Designing a minibinder for a grass response regulatory domain

The surface that the binder covers is an exposed helix and its neighboring loops, where methionine, valine and proline side chains lie among polar and charged ones. It belongs to a response regulatory domain-containing protein from the grass family, Poaceae. The binder is a helical miniprotein of 88 residues. All structures and outcomes here come from computation, not experiment.

Target: MAASLKALLVDDMAVERMVVSSMLRKFHCEITLAKNGKEAIDMFLEGNEFDIVVCDKDMPIMTGPEAVVKICAMGATDVKIGGVSADDNAMEAFMCAGADDFVPKPVRPEILQPMVQEVINKKKN

Starting binder: MVKLSKEDKENLKKLDKVFSSVFKEVAKLGDGITDKKQDEFESRMSKATKAVPKKELLRIIAYLEEKAAAEGSSFKYNMALLLYILAN

Predicted starting complex, target first:
């Protein structure tokens, strides 16, 4: 069995967290959940390491792009970061913040799976 | 356009009842969902999903995806995704 990827899912909506976590689990990810950007940042500050971050835009306390800026500022260079939003205008905000990909809502397996597979392939090298 | 048989429609109605109930409970509990509760939700949905033959389930999934796109329905799309995930 190939090594599991460590994924951080940052999303404040319980139904979305359930659906996306089930999807990531099928893509062989170990899931850690954060309910907002501050929780996500705290996990990095506590020394947790992740291979992929899937981060929603509209959350209380700290938005997705705000969290991405801070994650990148902490020097998390081996983390693939995907920004998620129903608003196509959010892509620019995420990419400017330092995200690697943008995933439009609803989150589709045909978009998310290649992102995960890319990380798997990179770790095999 | 995906066409459902009479049996497909009956199975969709049963699946819809289960998934709608779970989604409403999940929304109500919000951040209060424990791992144990999530396992219970997934078990309920998985049991209902696996009661439907896979060939019929694939037709239902395609139908839900089509209707979700036409209506802009996140419920129907999320249900289709979970049916696919839980069938495997």
């Amino acid at each position: 069995m190939a090594a599991s990827l460590k994924a951080l899912l940052v999303d404040d909506m319980a139904v979305e967290r359930m659906v996306v976590s089930s999807m990531l689990r099928k893509f062989h990810c170990e899931i850690t959940l954060a309910k907002n950007g501050k929780e996500a940042i705290d996990m990095f500050l506590e020394g947790n390491e992740f291979d992929i971050v899937v981060c929603d835009k509209d959350m209380p306390i700290m938005t997705g792009p705000e969290a991405v800026v801070k994650i990148c500022a902490m020097g998390a260079t081996d983390v693939k970061i995907g920004g998620v939003s129903a608003d196509d205008n959010a892509m620019e905000a995420f990419m400017c913040a330092g995200a690697d990909d943008f995933v439009p809502k609803p989150v589709r397996p045909e978009i998310l799976q290649p992102m995960v597979q890319e990380v798997i392939n990179k770790k095999k090298n | 356009m995906v066409k459902l048989s009479k049996e497909d429609k009956e199975n969709l109605k049963k699946l819809d009842k289960v998934f709608s109930s779970v989604f409403k409970e999940v929304a109500k509990l919000g951040d209060g969902i424990t791992d144990k509760k999530q396992d219970e939700f997934e078990s309920r949905m998985s049991k209902a999903t696996k009661a439907v033959p896979k060939k019929e389930l694939l037709r239902i999934i395609a139908y839900l995806e089509e209707k979700a796109a036409a209506e802009g329905s996140s419920f129907k799309y999320n249900m289709a995704l979970l049916l696919y995930i839980l069938a495997n």

Each variant is made from, and compared with, the working design, which is the best so far and begins as the starting binder. All changes are in the binder.

What does Glu42Tyr/Met45Phe, in helix 2, do?

Result: The variant is predicted to bind worse. Originally, Glu42 hydrogen-bonds to target Ser22 and forms a salt bridge with target Arg25, while Met45 rests against target Met18. The variant cannot be placed reliably on the target, so its contacts offer no explanation.

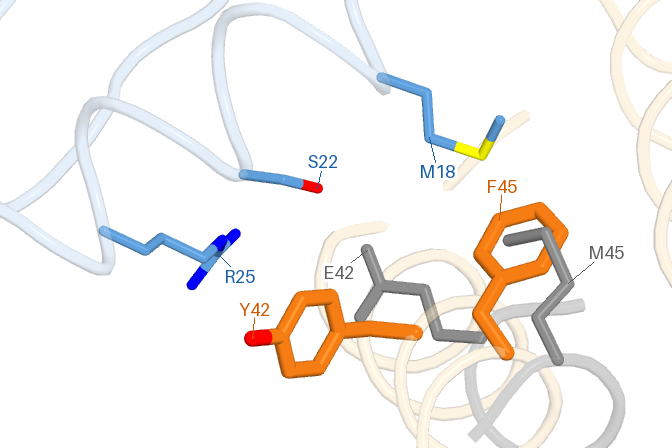
Glu42Tyr/Met45Phe with target Met18, Ser22 and Arg25, showing old side chains in gray, new ones in orange and target residues in blue. In every panel, a dashed line is a polar contact in that particular model; a bond that most other predictions lack is treated as absent in the text.

How does Asp31His, in the loop after helix 1, fare?

Result: Predicted binding is about the same, and Asp31 stays. Histidine still lies against target Lys35 but gives up the salt bridge to target Arg17. A new hydrogen bond from binder Gln38 to the backbone of target Met18 may compensate.

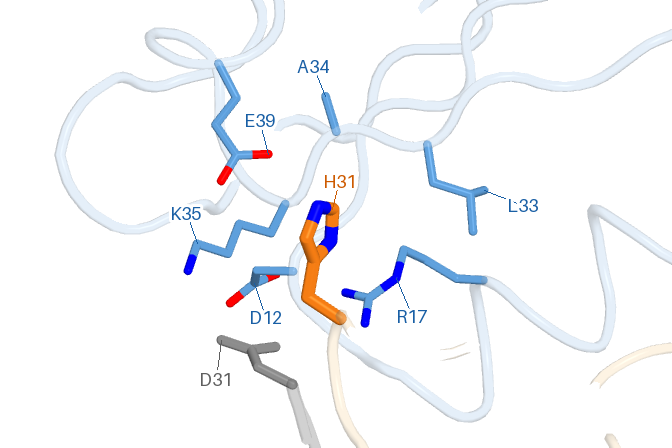
Asp31His among target residues including Arg17 and Lys35.

What follows from Gln38Tyr in helix 2?

Result: The calculation has no clear preference, so Gln38 remains. Glutamine only grazes the target here, whereas tyrosine packs against target Met18 and Leu33. Binder Glu42 loses its hydrogen bond to target Ser22, perhaps canceling the gain.

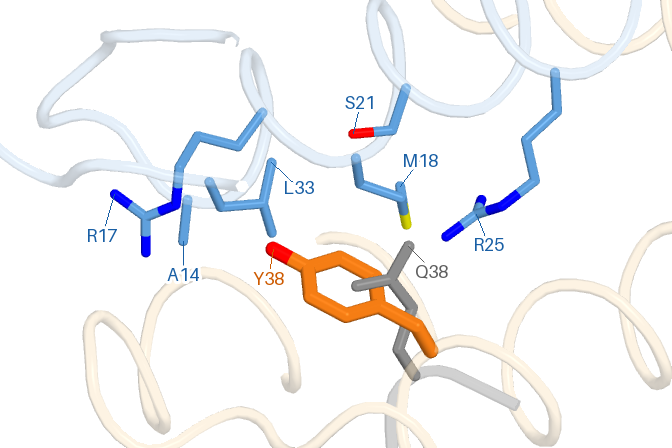
Gln38Tyr with target residues including Met18, Ser21, Arg25 and Leu33.

What is the effect of Leu81Ser in helix 4?

Result: This variant is predicted to bind far better and becomes the working design. Leucine leans on target Val19, while serine only brushes target Met23, Val107, Arg108 and Pro109. Elsewhere, binder Phe23 now reaches target Val19, binder Ile85 meets target Pro109, and binder Gln38 bonds to the backbone of target Met18. A smaller side chain probably lets the surfaces settle together.

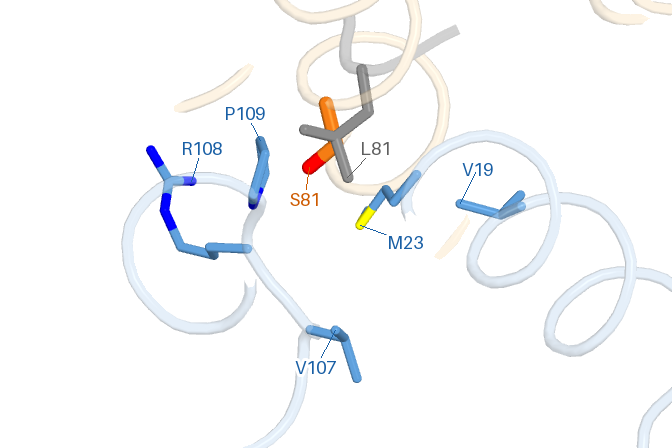
Leu81Ser with target Val19, Met23, Val107, Arg108 and Pro109.

What happens with Phe41Gly in helix 2?

Result: The change is computed to be unfavorable. Phe41 makes only glancing contact with target Met18, yet without it binder Gln38 loses hydrogen bonds to target Met18 and Ser22, and binder Phe23 leaves target Val19. The ring may support its neighbors, and glycine may loosen the helix.

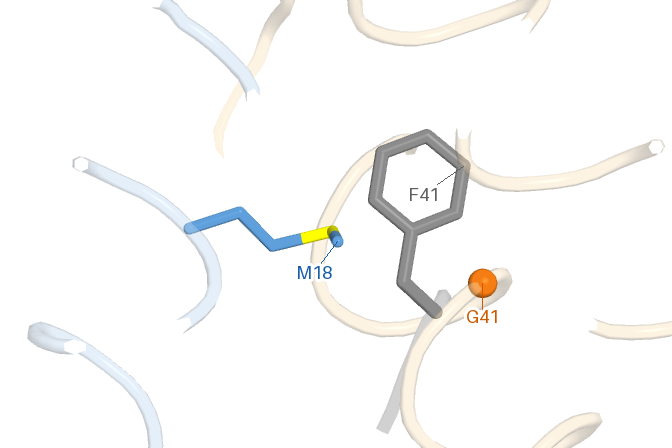
Phe41Gly beside target Met18.

How does Glu42Tyr fare alone?

Result: It is strongly disfavored by the calculation. Tyrosine packs against target Met18 and Ser22 and hydrogen-bonds to target Ser21 and the Met18 backbone. However, the salt bridge to target Arg25 disappears, as do binder Gln38's bonds to target Met18 and Ser22. The bulky ring seems to compete with Gln38 for the same spot.

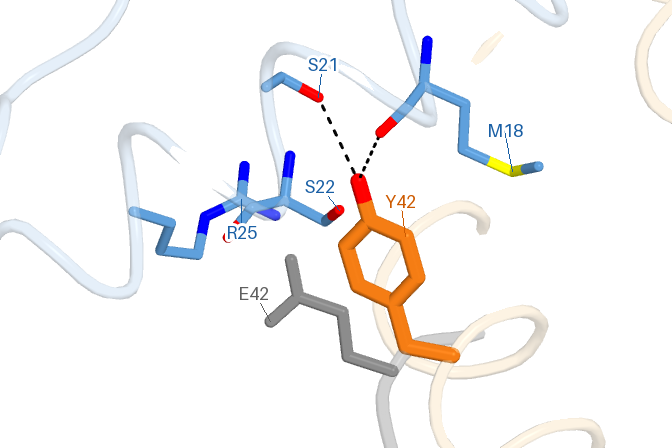
Glu42Tyr with target Met18, Ser21, Ser22 and Arg25.

What does Glu65Gln, in helix 3, do?

Result: The variant is predicted to bind worse. Glutamate forms a salt bridge with target Arg108, while glutamine finds no lasting partner. Their sizes are similar, which points to the missing charge.

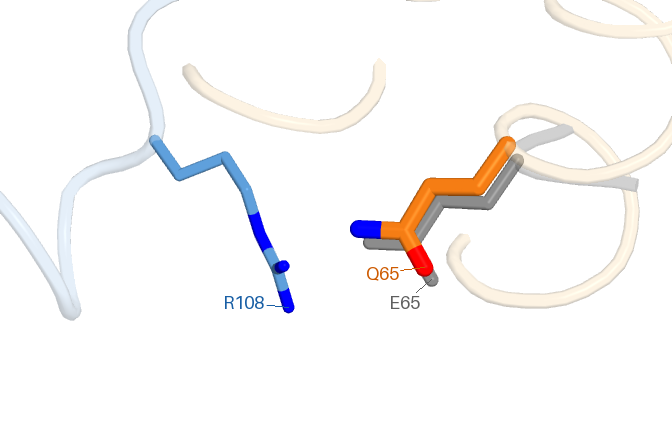
Glu65Gln beside target Arg108.

What comes of Glu42Leu/Ala87Arg, in helices 2 and 4?

Result: The pair is favored by the calculation, and both changes enter the working design. Leu42 stays against target Ser22 but gives up glutamate's hydrogen bond there and its salt bridge to target Arg25. Arg87 pairs with target Glu110, where alanine has no stable contact. Binder Gln38 gains a bond to target Ser21, and binder Glu65 now lies against target Pro106. Neither change can be credited separately.

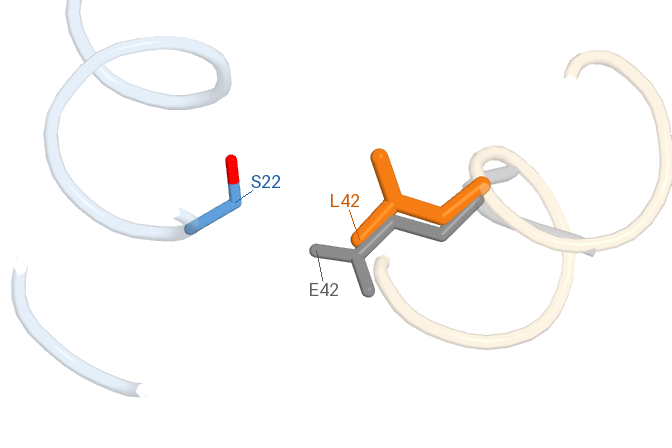
Glu42Leu beside target Ser22, with the old binder superimposed on the new pose.

How does Asp39Glu, in helix 2, fare?

Result: It is computed to be highly unfavorable. Aspartate forms a salt bridge with target Arg25, but glutamate holds no consistent contact. Since the charge is the same, the pairing likely depends on side-chain length.

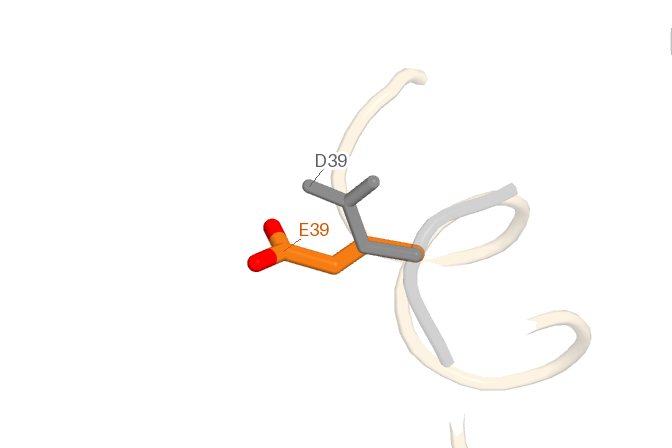
Asp39Glu, with the old binder superimposed on the new pose and no target residue near enough to draw.

What is the effect of Ser81Gly?

Result: This variant is predicted to bind far worse. In the working design, Ser81 now hydrogen-bonds to the backbone of target Val107. Glycine lacks the hydroxyl and merely skims target Met23. Small size alone is apparently insufficient, and glycine's flexibility may add to the cost.

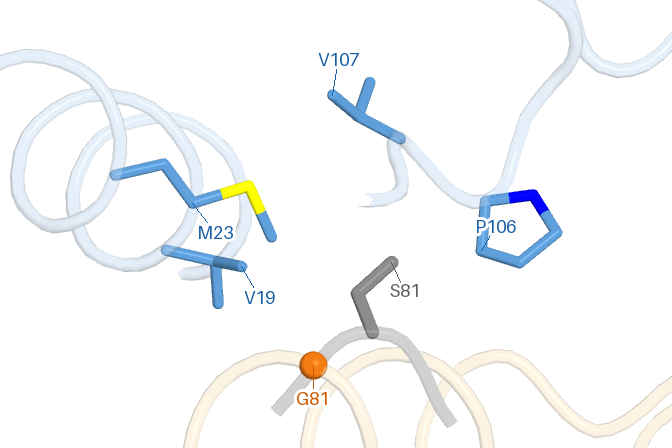
Ser81Gly with target Val19, Met23, Pro106 and Val107.

What happens with Glu65Phe?

Result: The calculation strongly disfavors it. Glutamate rests against target Pro106, whereas the ring makes no lasting contact. Binder Ser74 also parts from target Met13, and binder Tyr77 from target Ala86, though some packing is gained elsewhere. Losing negative charge near target Arg108 may again matter.

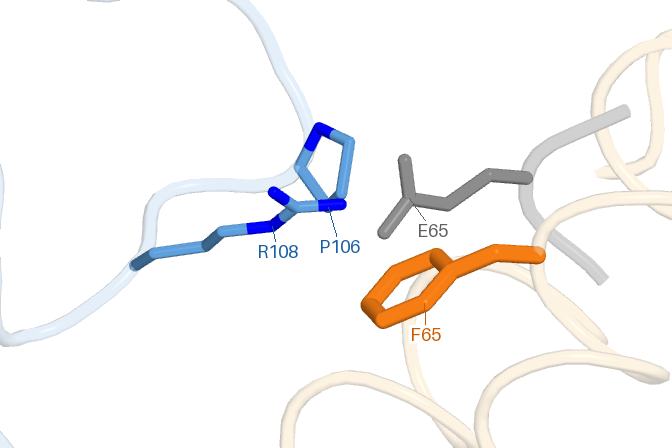
Glu65Phe with target Pro106 and Arg108.

What does Ile85Leu, in helix 4, do?

Result: The variant is predicted to bind better and becomes the working design. Isoleucine packs against target Met23, while leucine also reaches target Ser22 and Pro109. Binder Gln38 gains a hydrogen bond to target Ser22. Branching farther from the backbone seems to suit this patch.

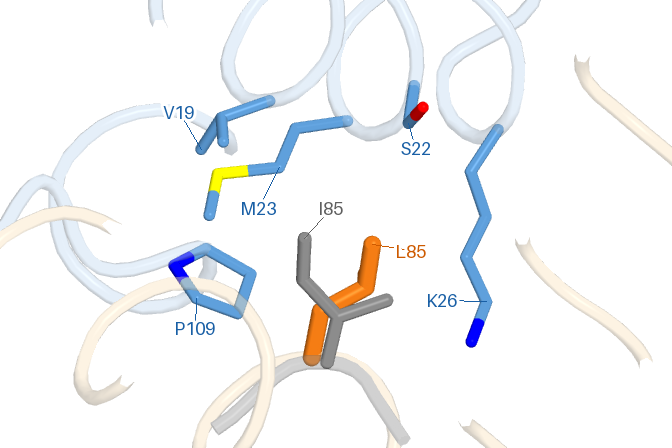
Ile85Leu with target Val19, Ser22, Met23, Lys26 and Pro109.

What follows from Gln38Tyr/Arg87Ala?

Result: Together they are computed to be unfavorable. Tyr38 keeps hydrogen bonds to target Met18 and Ser22 and packs more widely, but loses the bond to target Ser21. Ala87 gives up the salt bridge to target Glu110. The earlier neutral outcome of Gln38Tyr suggests that losing arginine is the cost, but the surroundings have since changed, so this is uncertain.

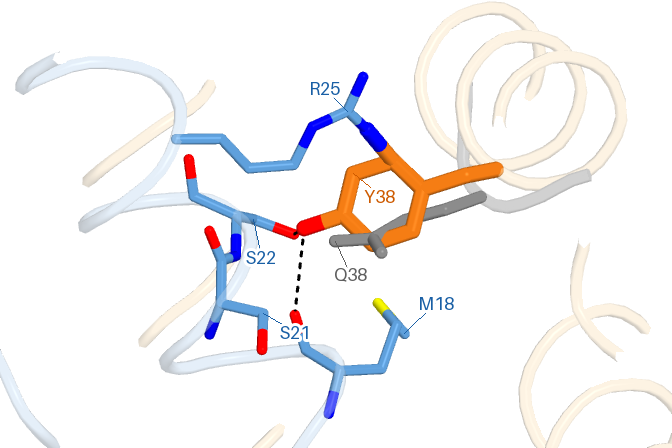
Gln38Tyr with target Met18, Ser21, Ser22 and Arg25.

How does Glu65Lys fare?

Result: It is predicted to bind far worse. Both side chains lie against target Pro106, so the contacts do not explain the drop. Repulsion from the positively charged target Arg108 is plausible.

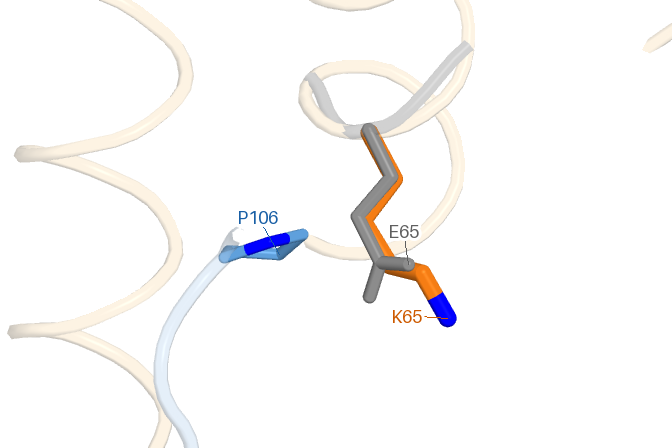
Glu65Lys beside target Pro106.

What comes of Glu56Ala/Leu85Val, in helices 3 and 4?

Result: The pair is disfavored by the calculation. Neither residue at position 56 engages the target. Val85 keeps target Met23 and Pro109 but falls short of target Ser22, which also loses its bond to binder Gln38. The shorter valine is the likelier cause, though it is not tested alone.

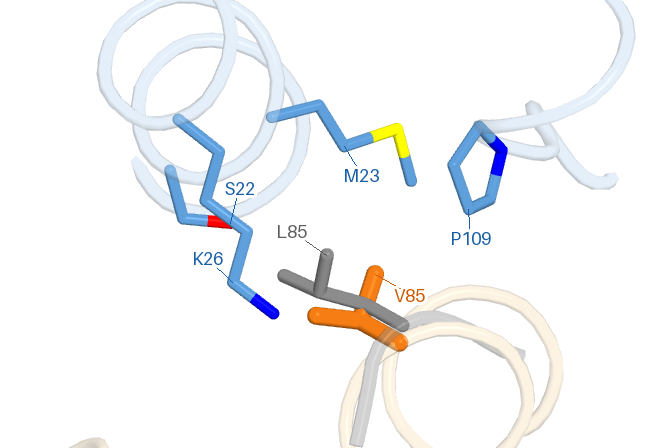
Leu85Val with target Ser22, Met23, Lys26 and Pro109.

What is the effect of Asp35Glu in helix 2?

Result: Predicted binding is essentially unchanged, and Asp35 stays. Aspartate only brushes target Arg25, while glutamate packs against it and forms a salt bridge. This may add little because binder Asp39 already pairs with that arginine.

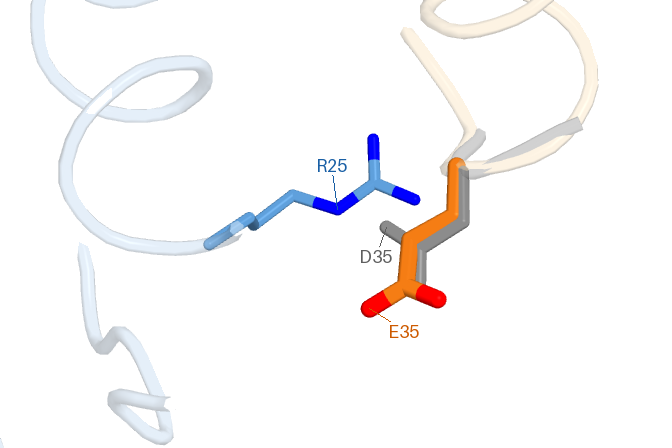
Asp35Glu beside target Arg25.

The best design overall carries Glu42Leu/Leu81Ser/Ile85Leu/Ala87Arg. It is predicted to bind far better than the start, and its interface is modelled with confidence.

Final binder: MVKLSKEDKENLKKLDKVFSSVFKEVAKLGDGITDKKQDEFLSRMSKATKAVPKKELLRIIAYLEEKAAAEGSSFKYNMASLLYLLRN

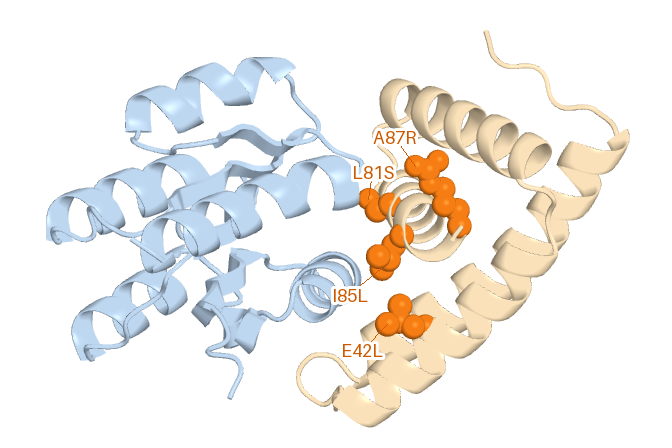
The whole final complex, with the target pale blue, the binder pale orange and side chains that differ from the start as orange spheres.

The predictions favor a binder that covers target Val15, Met18 and Val19, here using Phe23, Val26, Met45, Asn78 and Leu82, and lays Tyr77, Ala80 and Tyr84 along the target loop containing Pro106. Binder position 81 does best with a small side chain able to hydrogen-bond to that loop's backbone, and position 85 with leucine's reach. On helix 2, Gln38 supplies hydrogen bonds to the target helix, with leucine accommodated nearby at position 42.

Around this center, the predictions favor complementary charges: binder Asp31 with target Arg17 and Lys35, binder Asp39 with target Arg25, binder Glu65 near target Pro106 and Arg108, and probably binder Arg87 with target Glu110. They argue against tyrosine at binder position 42, leucine at 81, glycine at 41 or 81, a longer acid at 39, and a neutral or positive side chain at 65.